# Fitting a nanobody to an exposed strand of glucosamine 6-phosphate N-acetyltransferase

A glutamate on an exposed β-strand stood out at this site, offering hydrogen bonds through both its backbone and its side chain. It belonged to the target, an arthropod glucosamine 6-phosphate N-acetyltransferase.

Target sequence: MKSCPGHYYVTVIEDTDKGEIIGSATLACELKFIRGCAKRGRLEDVVVNNEYRGKQLGKLIVSTITLLAKQVGCYKIGLDCKDEMKPFYSSIGYGSEQGNDNTMIIRF

Starting nanobody: EVQLLESGGGLVQAGDSLRLSCAASGRISSNGARGWFRQAPGKEREFVAAIRWRTGNTYYADSVKGRFTISRDNAKNTVYLQMNSLKPEDTAIYYCAAASFPPVFGTRIIYVFIYWGQGTQVTVSS

Predicted starting complex, target first:
Amino acid sequence: MKSCPGHYYVTVIEDTDKGEIIGSATLACELKFIRGCAKRGRLEDVVVNNEYRGKQLGKLIVSTITLLAKQVGCYKIGLDCKDEMKPFYSSIGYGSEQGNDNTMIIRF
Amino acid sequence: EVQLLESGGGLVQAGDSLRLSCAASGRISSNGARGWFRQAPGKEREFVAAIRWRTGNTYYADSVKGRFTISRDNAKNTVYLQMNSLKPEDTAIYYCAAASFPPVFGTRIIYVFIYWGQGTQVTVSS
Repeated sequence: MKSCPGHYYVTVIEDTDKGEIIGSATLACELKFIRGCAKRGRLEDVVVNNEYRGKQLGKLIVSTITLLAKQVGCYKIGLDCKDEMKPFYSSIGYGSEQGNDNTMIIRF
Repeated sequence: EVQLLESGGGLVQAGDSLRLSCAASGRISSNGARGWFRQAPGKEREFVAAIRWRTGNTYYADSVKGRFTISRDNAKNTVYLQMNSLKPEDTAIYYCAAASFPPVFGTRIIYVFIYWGQGTQVTVSS
């Protein structure tokens, strides 16, 4: 049990002028047994305070998580997003993988 | 090596209070932060409160401001969450977390919460 420091990281950004938390995002790591237990990252739960909405704070958060994923040994990092957010993530370097860019779900 | 152990959860009625504790063992940077997050079934884990360990500065999610108070006891290496005026929507597993030394970018400080407890259940009935 345990604190599991190798699997789940929550990044939180404080604005020291206001003393407030203004954004957050999560890196979830999973082991991929097919790839010899390589570590795969997922970017989740990106939140930015509405007063700070803009590409710069979002880019800071996402870029920080992307670098964190590399630092903790992830061989890649992925995410799901709405179509309108594709240009934003593309501007940071995210792209679709040919033949593997579909999302499929079953709701319960 | 680093372990966080929450306690104090339970079943209470709306309007009641609870105090959560999180004792840390092992070495955690004093230049970081400790905090509380919660996760209700079927929902994403959300930030509740944090305290910057060195300064004592505190931060709260809007949904809990005025009702919850985070505090610390340096001697016991323990962080607390006093939860007053509890509501059914506060029902969740509450996780203690600790962040390592953060990088600073101008007026922005980035905390990375990497150490997590196992969680303690808080259930608030009507």

Nothing was measured in a lab: all structures and outcomes were computed. Numbering is sequential along each chain, with no antibody scheme.

The nanobody's CDR3 started out paired with the backbone of target Val10, Val12, Glu14 and Thr16. Every mutation was made in the nanobody, on the best version so far, the working design.

## The CDR3 strand

The first mutant put isoleucine in place of Thr107, which bonded to target Thr16, and glutamate in place of Ile110, which rested against target Ile13, Leu60 and Thr64. The pair was predicted to be very unfavorable for binding, with no reliable pose. Burying a charge in that largely hydrophobic patch was a plausible cause.

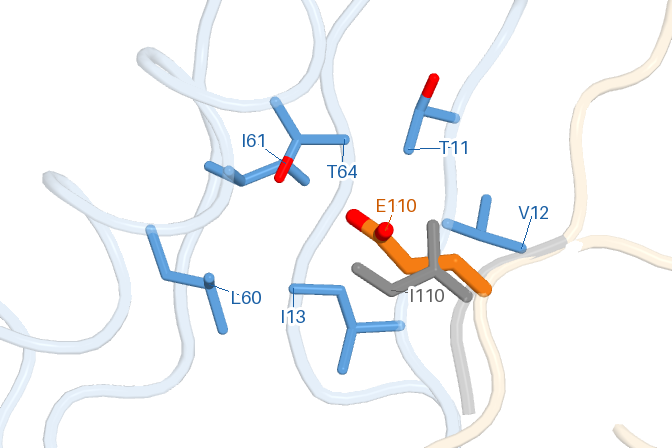
Glutamate in place of Ile110 near target Ile13, Leu60 and Thr64, with the old side chain gray, the new one orange and target residues blue. Each close-up shows one of several predicted models, with close polar atoms joined by dashes; a bond that most other predictions lack is treated as absent in the text.

Next came histidine in place of Tyr111, a hydrogen-bond partner of target Val12 and Glu14, and serine in place of Ile114, which touched target Tyr9. The modelled complex was far weaker and its geometry uncertain. Both mutations removed hydrophobic surface, which may have mattered.

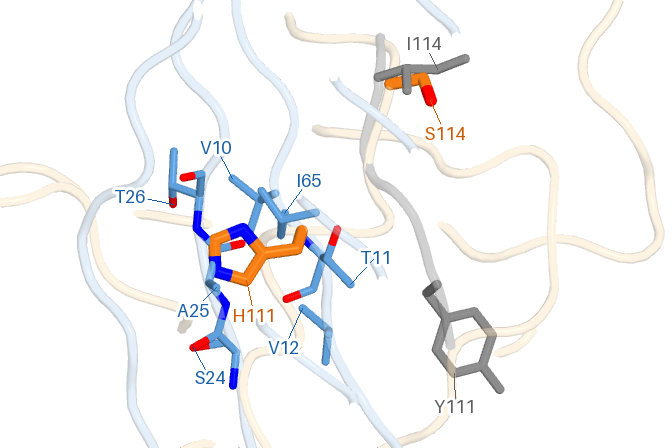
His111 and Ser114, overlaid on the earlier pose, with target Val10, Thr11 and Val12.

Tyrosine in place of Thr107, beside target Asp17, was paired with arginine in place of Phe113, which covered target Val12. Swapping these in left a much weaker predicted binder that could not be placed confidently. Arginine probably made a poor cover for valine.

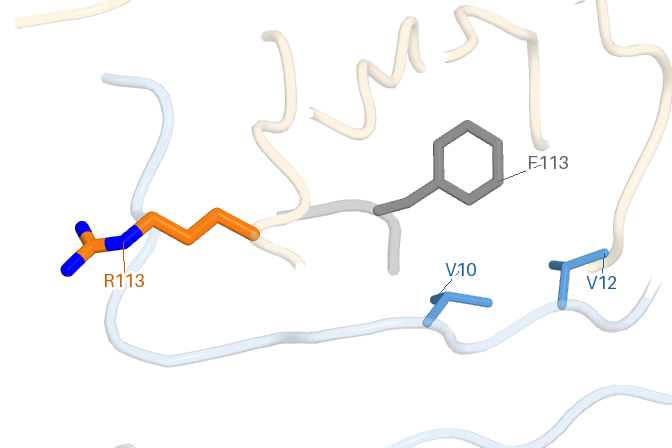
Arginine in place of Phe113, overlaid on the earlier pose, with target Val10 and Val12.

Asparagine in place of Thr107 was then tried alone, at the contact with target Thr16 and Asp17. Predicted binding improved, and Asn107 entered the working design. It kept the bonds to Thr16 and added a hydrogen bond to Asp17, while binder Val112 lost touch with target Tyr9. An amide donor likely suited this acidic loop.

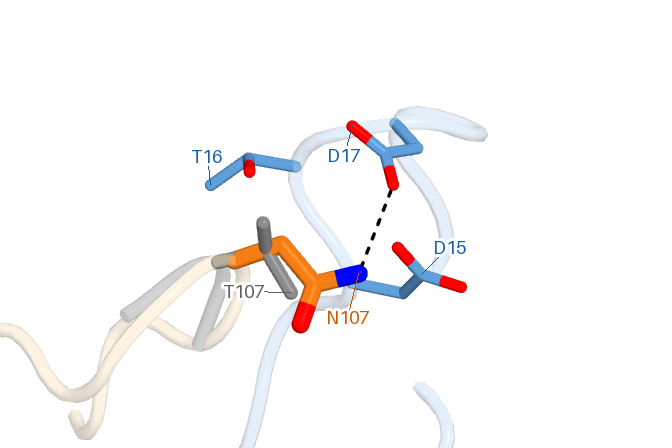
Asparagine in place of Thr107 beside target Asp15, Thr16 and Asp17.

Serine in place of Tyr111 and tyrosine in place of Phe113 changed both rings lying on target Val12. The combination was computed to be strongly unfavorable and gave no dependable structure. Serine was probably too short to cover Val12 or reach the target's Glu14 side chain.

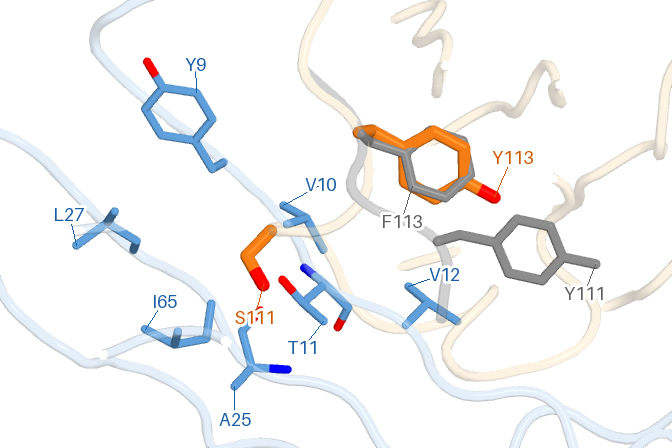
Ser111 and Tyr113, overlaid on the earlier pose, with target Val10, Thr11 and Val12.

## Around the target's Glu14, Asp15 and Asp17

Proline in place of Asn107, the partner of target Asp17, came with leucine in place of Arg108, which formed a salt bridge with target Asp15 and touched Ile13, Ile22 and Leu57. The predicted complex was about as tight, and neither was kept. Pro107 retained the bonds to Thr16 but lost Asp17, and Leu108 lay against Ile13 and Asp15. A new contact between binder Phe105 and target Leu60 may have offset the losses.

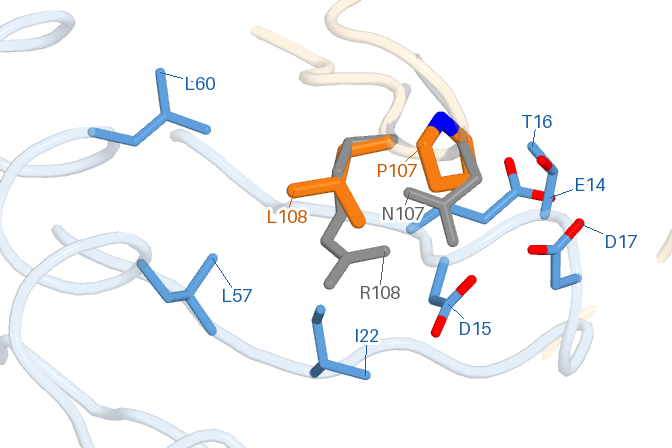
Pro107 and Leu108 with target Asp15, Thr16, Asp17 and Ile22.

Aspartate in place of Arg108, opposite target Asp15, was combined with tryptophan in place of Tyr111, on target Val12 and Glu14. This left a far weaker binder in the prediction, without a trustworthy pose. Charge repulsion or an oversized ring could have been responsible.

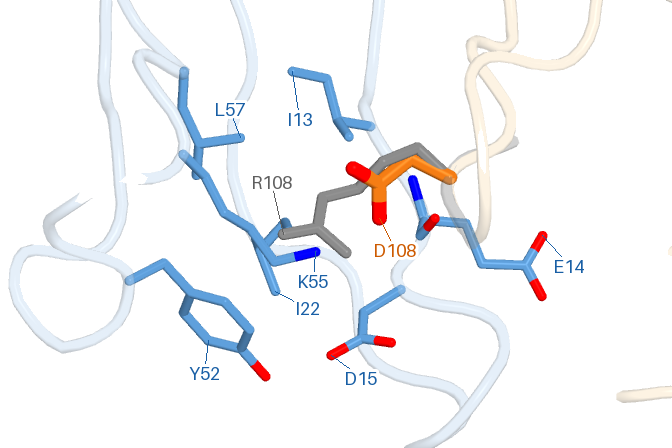
Aspartate in place of Arg108 near target Ile13, Glu14 and Asp15.

In CDR2, Tyr59 hydrogen-bonded to target Glu14 and touched Gly19 and Ile21. With aspartate in place of Tyr59, and arginine in place of Asn107 beside target Asp17, predicted binding worsened sharply. No clear pose emerged, possibly because the new carboxylate repelled Glu14.

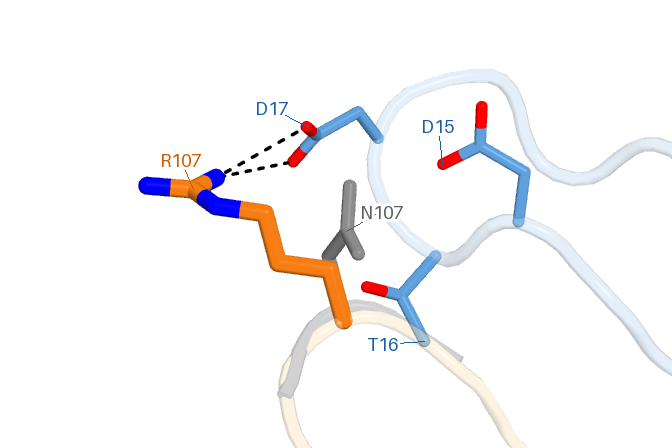
Arginine in place of Asn107 beside target Asp15, Thr16 and Asp17.

Lysine in place of Tyr59 and valine in place of Arg108 replaced partners of target Glu14 and Asp15, respectively. Together they were roughly neutral for predicted binding and were not adopted. Val108 only grazed the target, but Lys59 formed a salt bridge with Glu14 and binder Asn107 gained a bond to Asp15, perhaps compensating.

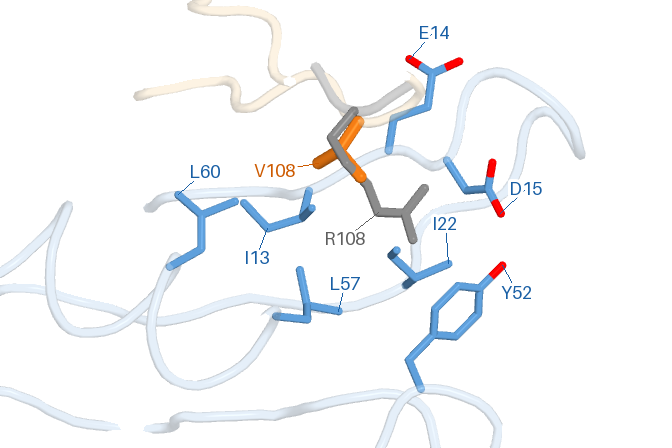
Valine in place of Arg108 near target Ile13, Glu14 and Leu60.

Phenylalanine in place of Tyr59 and lysine in place of Tyr111 altered both tyrosines bonded to target Glu14. The modelled complex was much weaker, with no settled arrangement. A positive charge apparently could not make up for two hydroxyls and a ring.

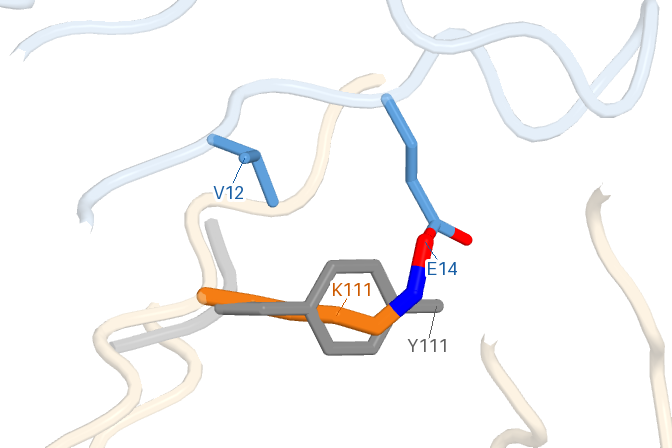
Lysine in place of Tyr111 with target Val12 and Glu14.

## The hydrophobic flanks of the target strand

Leucine in place of Ala33, a CDR1 residue with no steady contact, accompanied leucine in place of Arg108, the partner of target Asp15. The swap gave a stronger predicted binder, and both were carried forward. Leu33 brushed target Val12, and Leu108 met Ile13 and Asp15. Binder Asn107 gained a bond to Asp15, while Val112 and Phe113 picked up packing against target Tyr9 and Val10. The strand may have seated better, though neither leucine was tested alone.

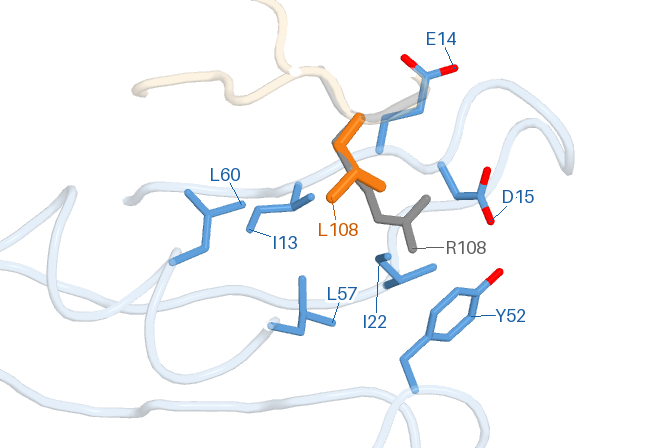
Leucine in place of Arg108 near target Ile13, Asp15 and Ile22.

Serine in place of Ala99, which had no lasting target contact, came with isoleucine in place of Val112, which touched target Tyr9 and Leu68. Computed binding improved, and both joined the working design. Ile112 stayed on Tyr9 and Ser99 found no partner, so the contacts did not explain the gain.

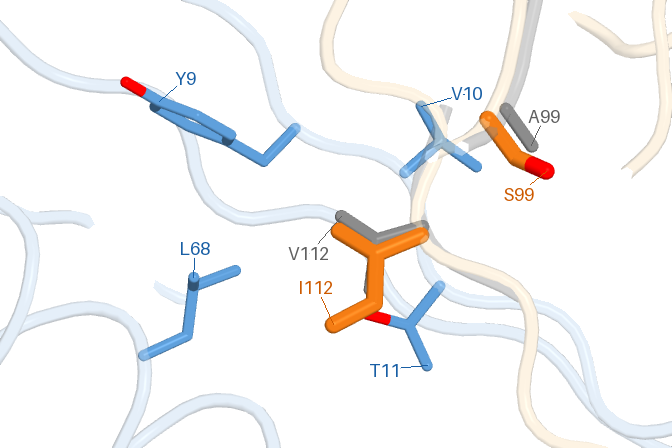
Ile112 and Ser99 with target Tyr9, Thr11 and Leu68.

Alanine in place of Leu108, on target Ile13 and Asp15, was paired with threonine in place of Ile114, on target Tyr9. This was unfavorable for predicted binding. The new residues still reached Ile13 and Tyr9, but binder Asn107 lost its Asp15 bond and Asp17 packing, and binder Trp116 its packing against target Tyr8. Smaller side chains may have loosened both ends of the strand.

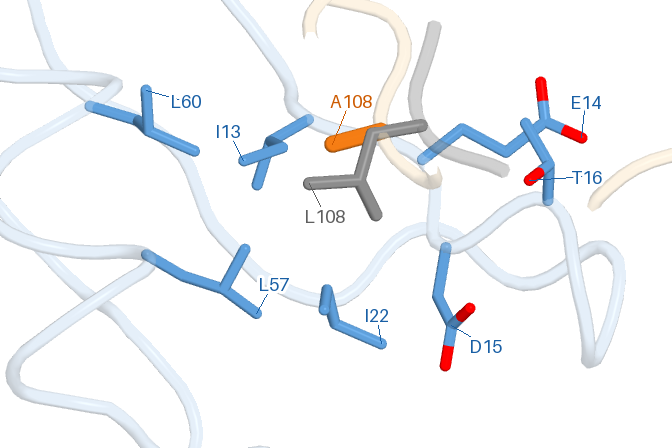
Alanine in place of Leu108 near target Ile13 and Asp15.

Isoleucine in place of Leu108, at that same contact, came with lysine in place of Phe113, which lay over target Val10 and Val12. The predicted complex was far weaker, with no reliable pose. As with arginine earlier, a charge over the valines was the likelier problem.

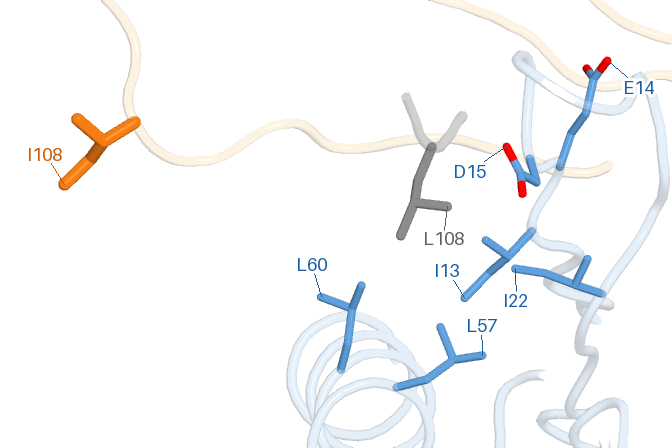
Isoleucine in place of Leu108, overlaid on the earlier pose, near target Ile13, Asp15 and Ile22.

## The binder loops around the paired strand

Histidine in place of Leu33, which skimmed target Val12, joined threonine in place of Asn107, which bonded to target Asp15, Thr16 and Asp17. These left a much weaker predicted binder. Thr107 lacked both aspartate bonds, and His33 bonded to target Glu14 while binder Tyr111 ceased to, suggesting competition for that carboxylate.

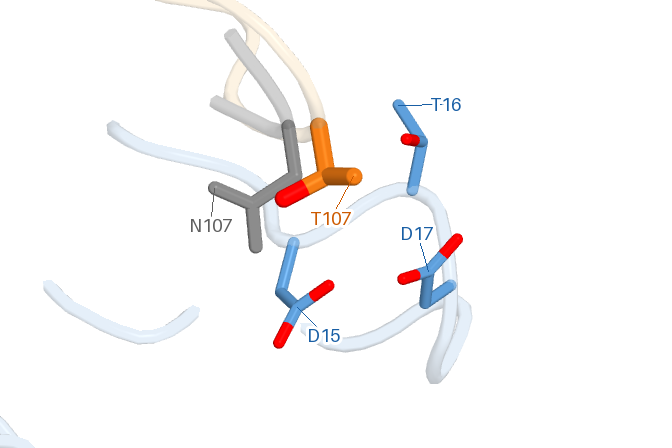
Threonine in place of Asn107 beside target Asp15, Thr16 and Asp17.

Arginine in place of Pro103 and tyrosine in place of Phe105 changed two CDR3 residues without consistent target contacts. Predicted binding improved, and both were kept. Neither gained a steady partner, and binder Asn107 lost its packing against target Asp17, so the contacts offered no explanation.

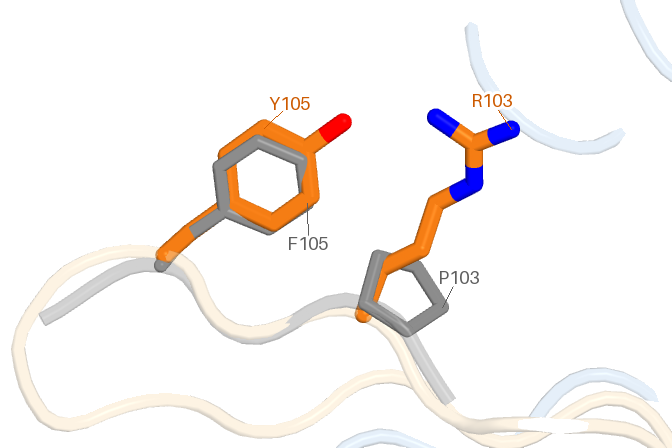
Arg103 and Tyr105, with no target residue close enough to draw.

Glutamate in place of Ser99, also without a steady partner, came with phenylalanine in place of Tyr111, on target Val12 and Glu14. The pair was computed to be very unfavorable for binding. Phe111 kept its hold on Val12 but could not hydrogen-bond to Glu14. That pointed to the missing hydroxyl, although Glu99, which made no stable target contact, could have disturbed the loop.

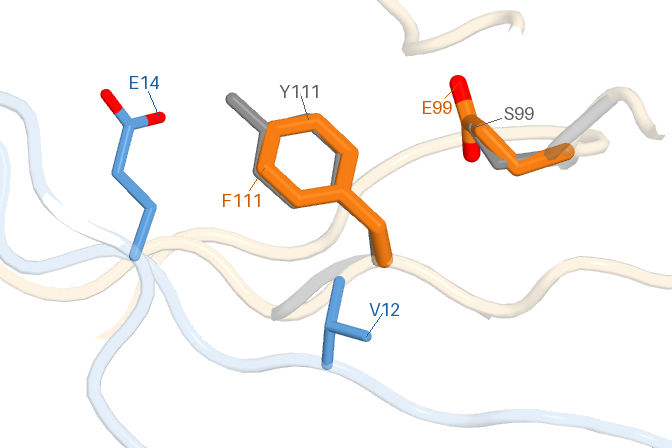
Phe111 and Glu99 with target Val12 and Glu14.

## What this target wanted from a binder

The best design carried Leu33, Ser99, Arg103, Tyr105, Asn107, Leu108 and Ile112, and was predicted to bind far better than the start.

Final sequence: EVQLLESGGGLVQAGDSLRLSCAASGRISSNGLRGWFRQAPGKEREFVAAIRWRTGNTYYADSVKGRFTISRDNAKNTVYLQMNSLKPEDTAIYYCAASSFPRVYGNLIIYIFIYWGQGTQVTVSS

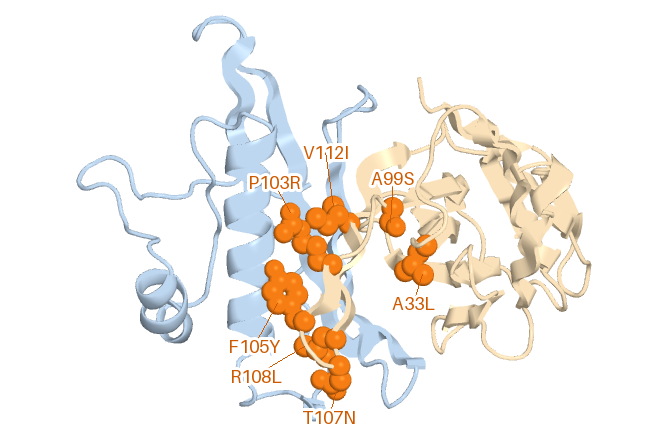
The whole final complex, with the target pale blue, the binder pale orange and side chains that differ from the start as orange spheres.

The predictions favored a CDR3 whose backbone at 107, 109, 111 and 113 paired with target Thr16, Glu14, Val12 and Val10. They favored asparagine at 107 for the two target aspartates, and tyrosine at 111 to cover Val12 and bond to Glu14. Hydrophobic side chains completed the strand: Ile110 on target Ile13 and Leu60, Phe113 on Val12, and Ile112 and Ile114 on Tyr9. Framework Phe37, Arg45, Phe47 and Trp116 added contacts but were never varied.

Binder positions 59 and 108 looked more flexible, with tyrosine or lysine serving target Glu14 and no need for a salt bridge to Asp15. The predictions disfavored mutants that replaced Tyr111, put a charge at 110 or 113, or placed aspartate at 59 or 108 near the target's acids. Each of those mutations came with a second one, so the individual blame remained an inference.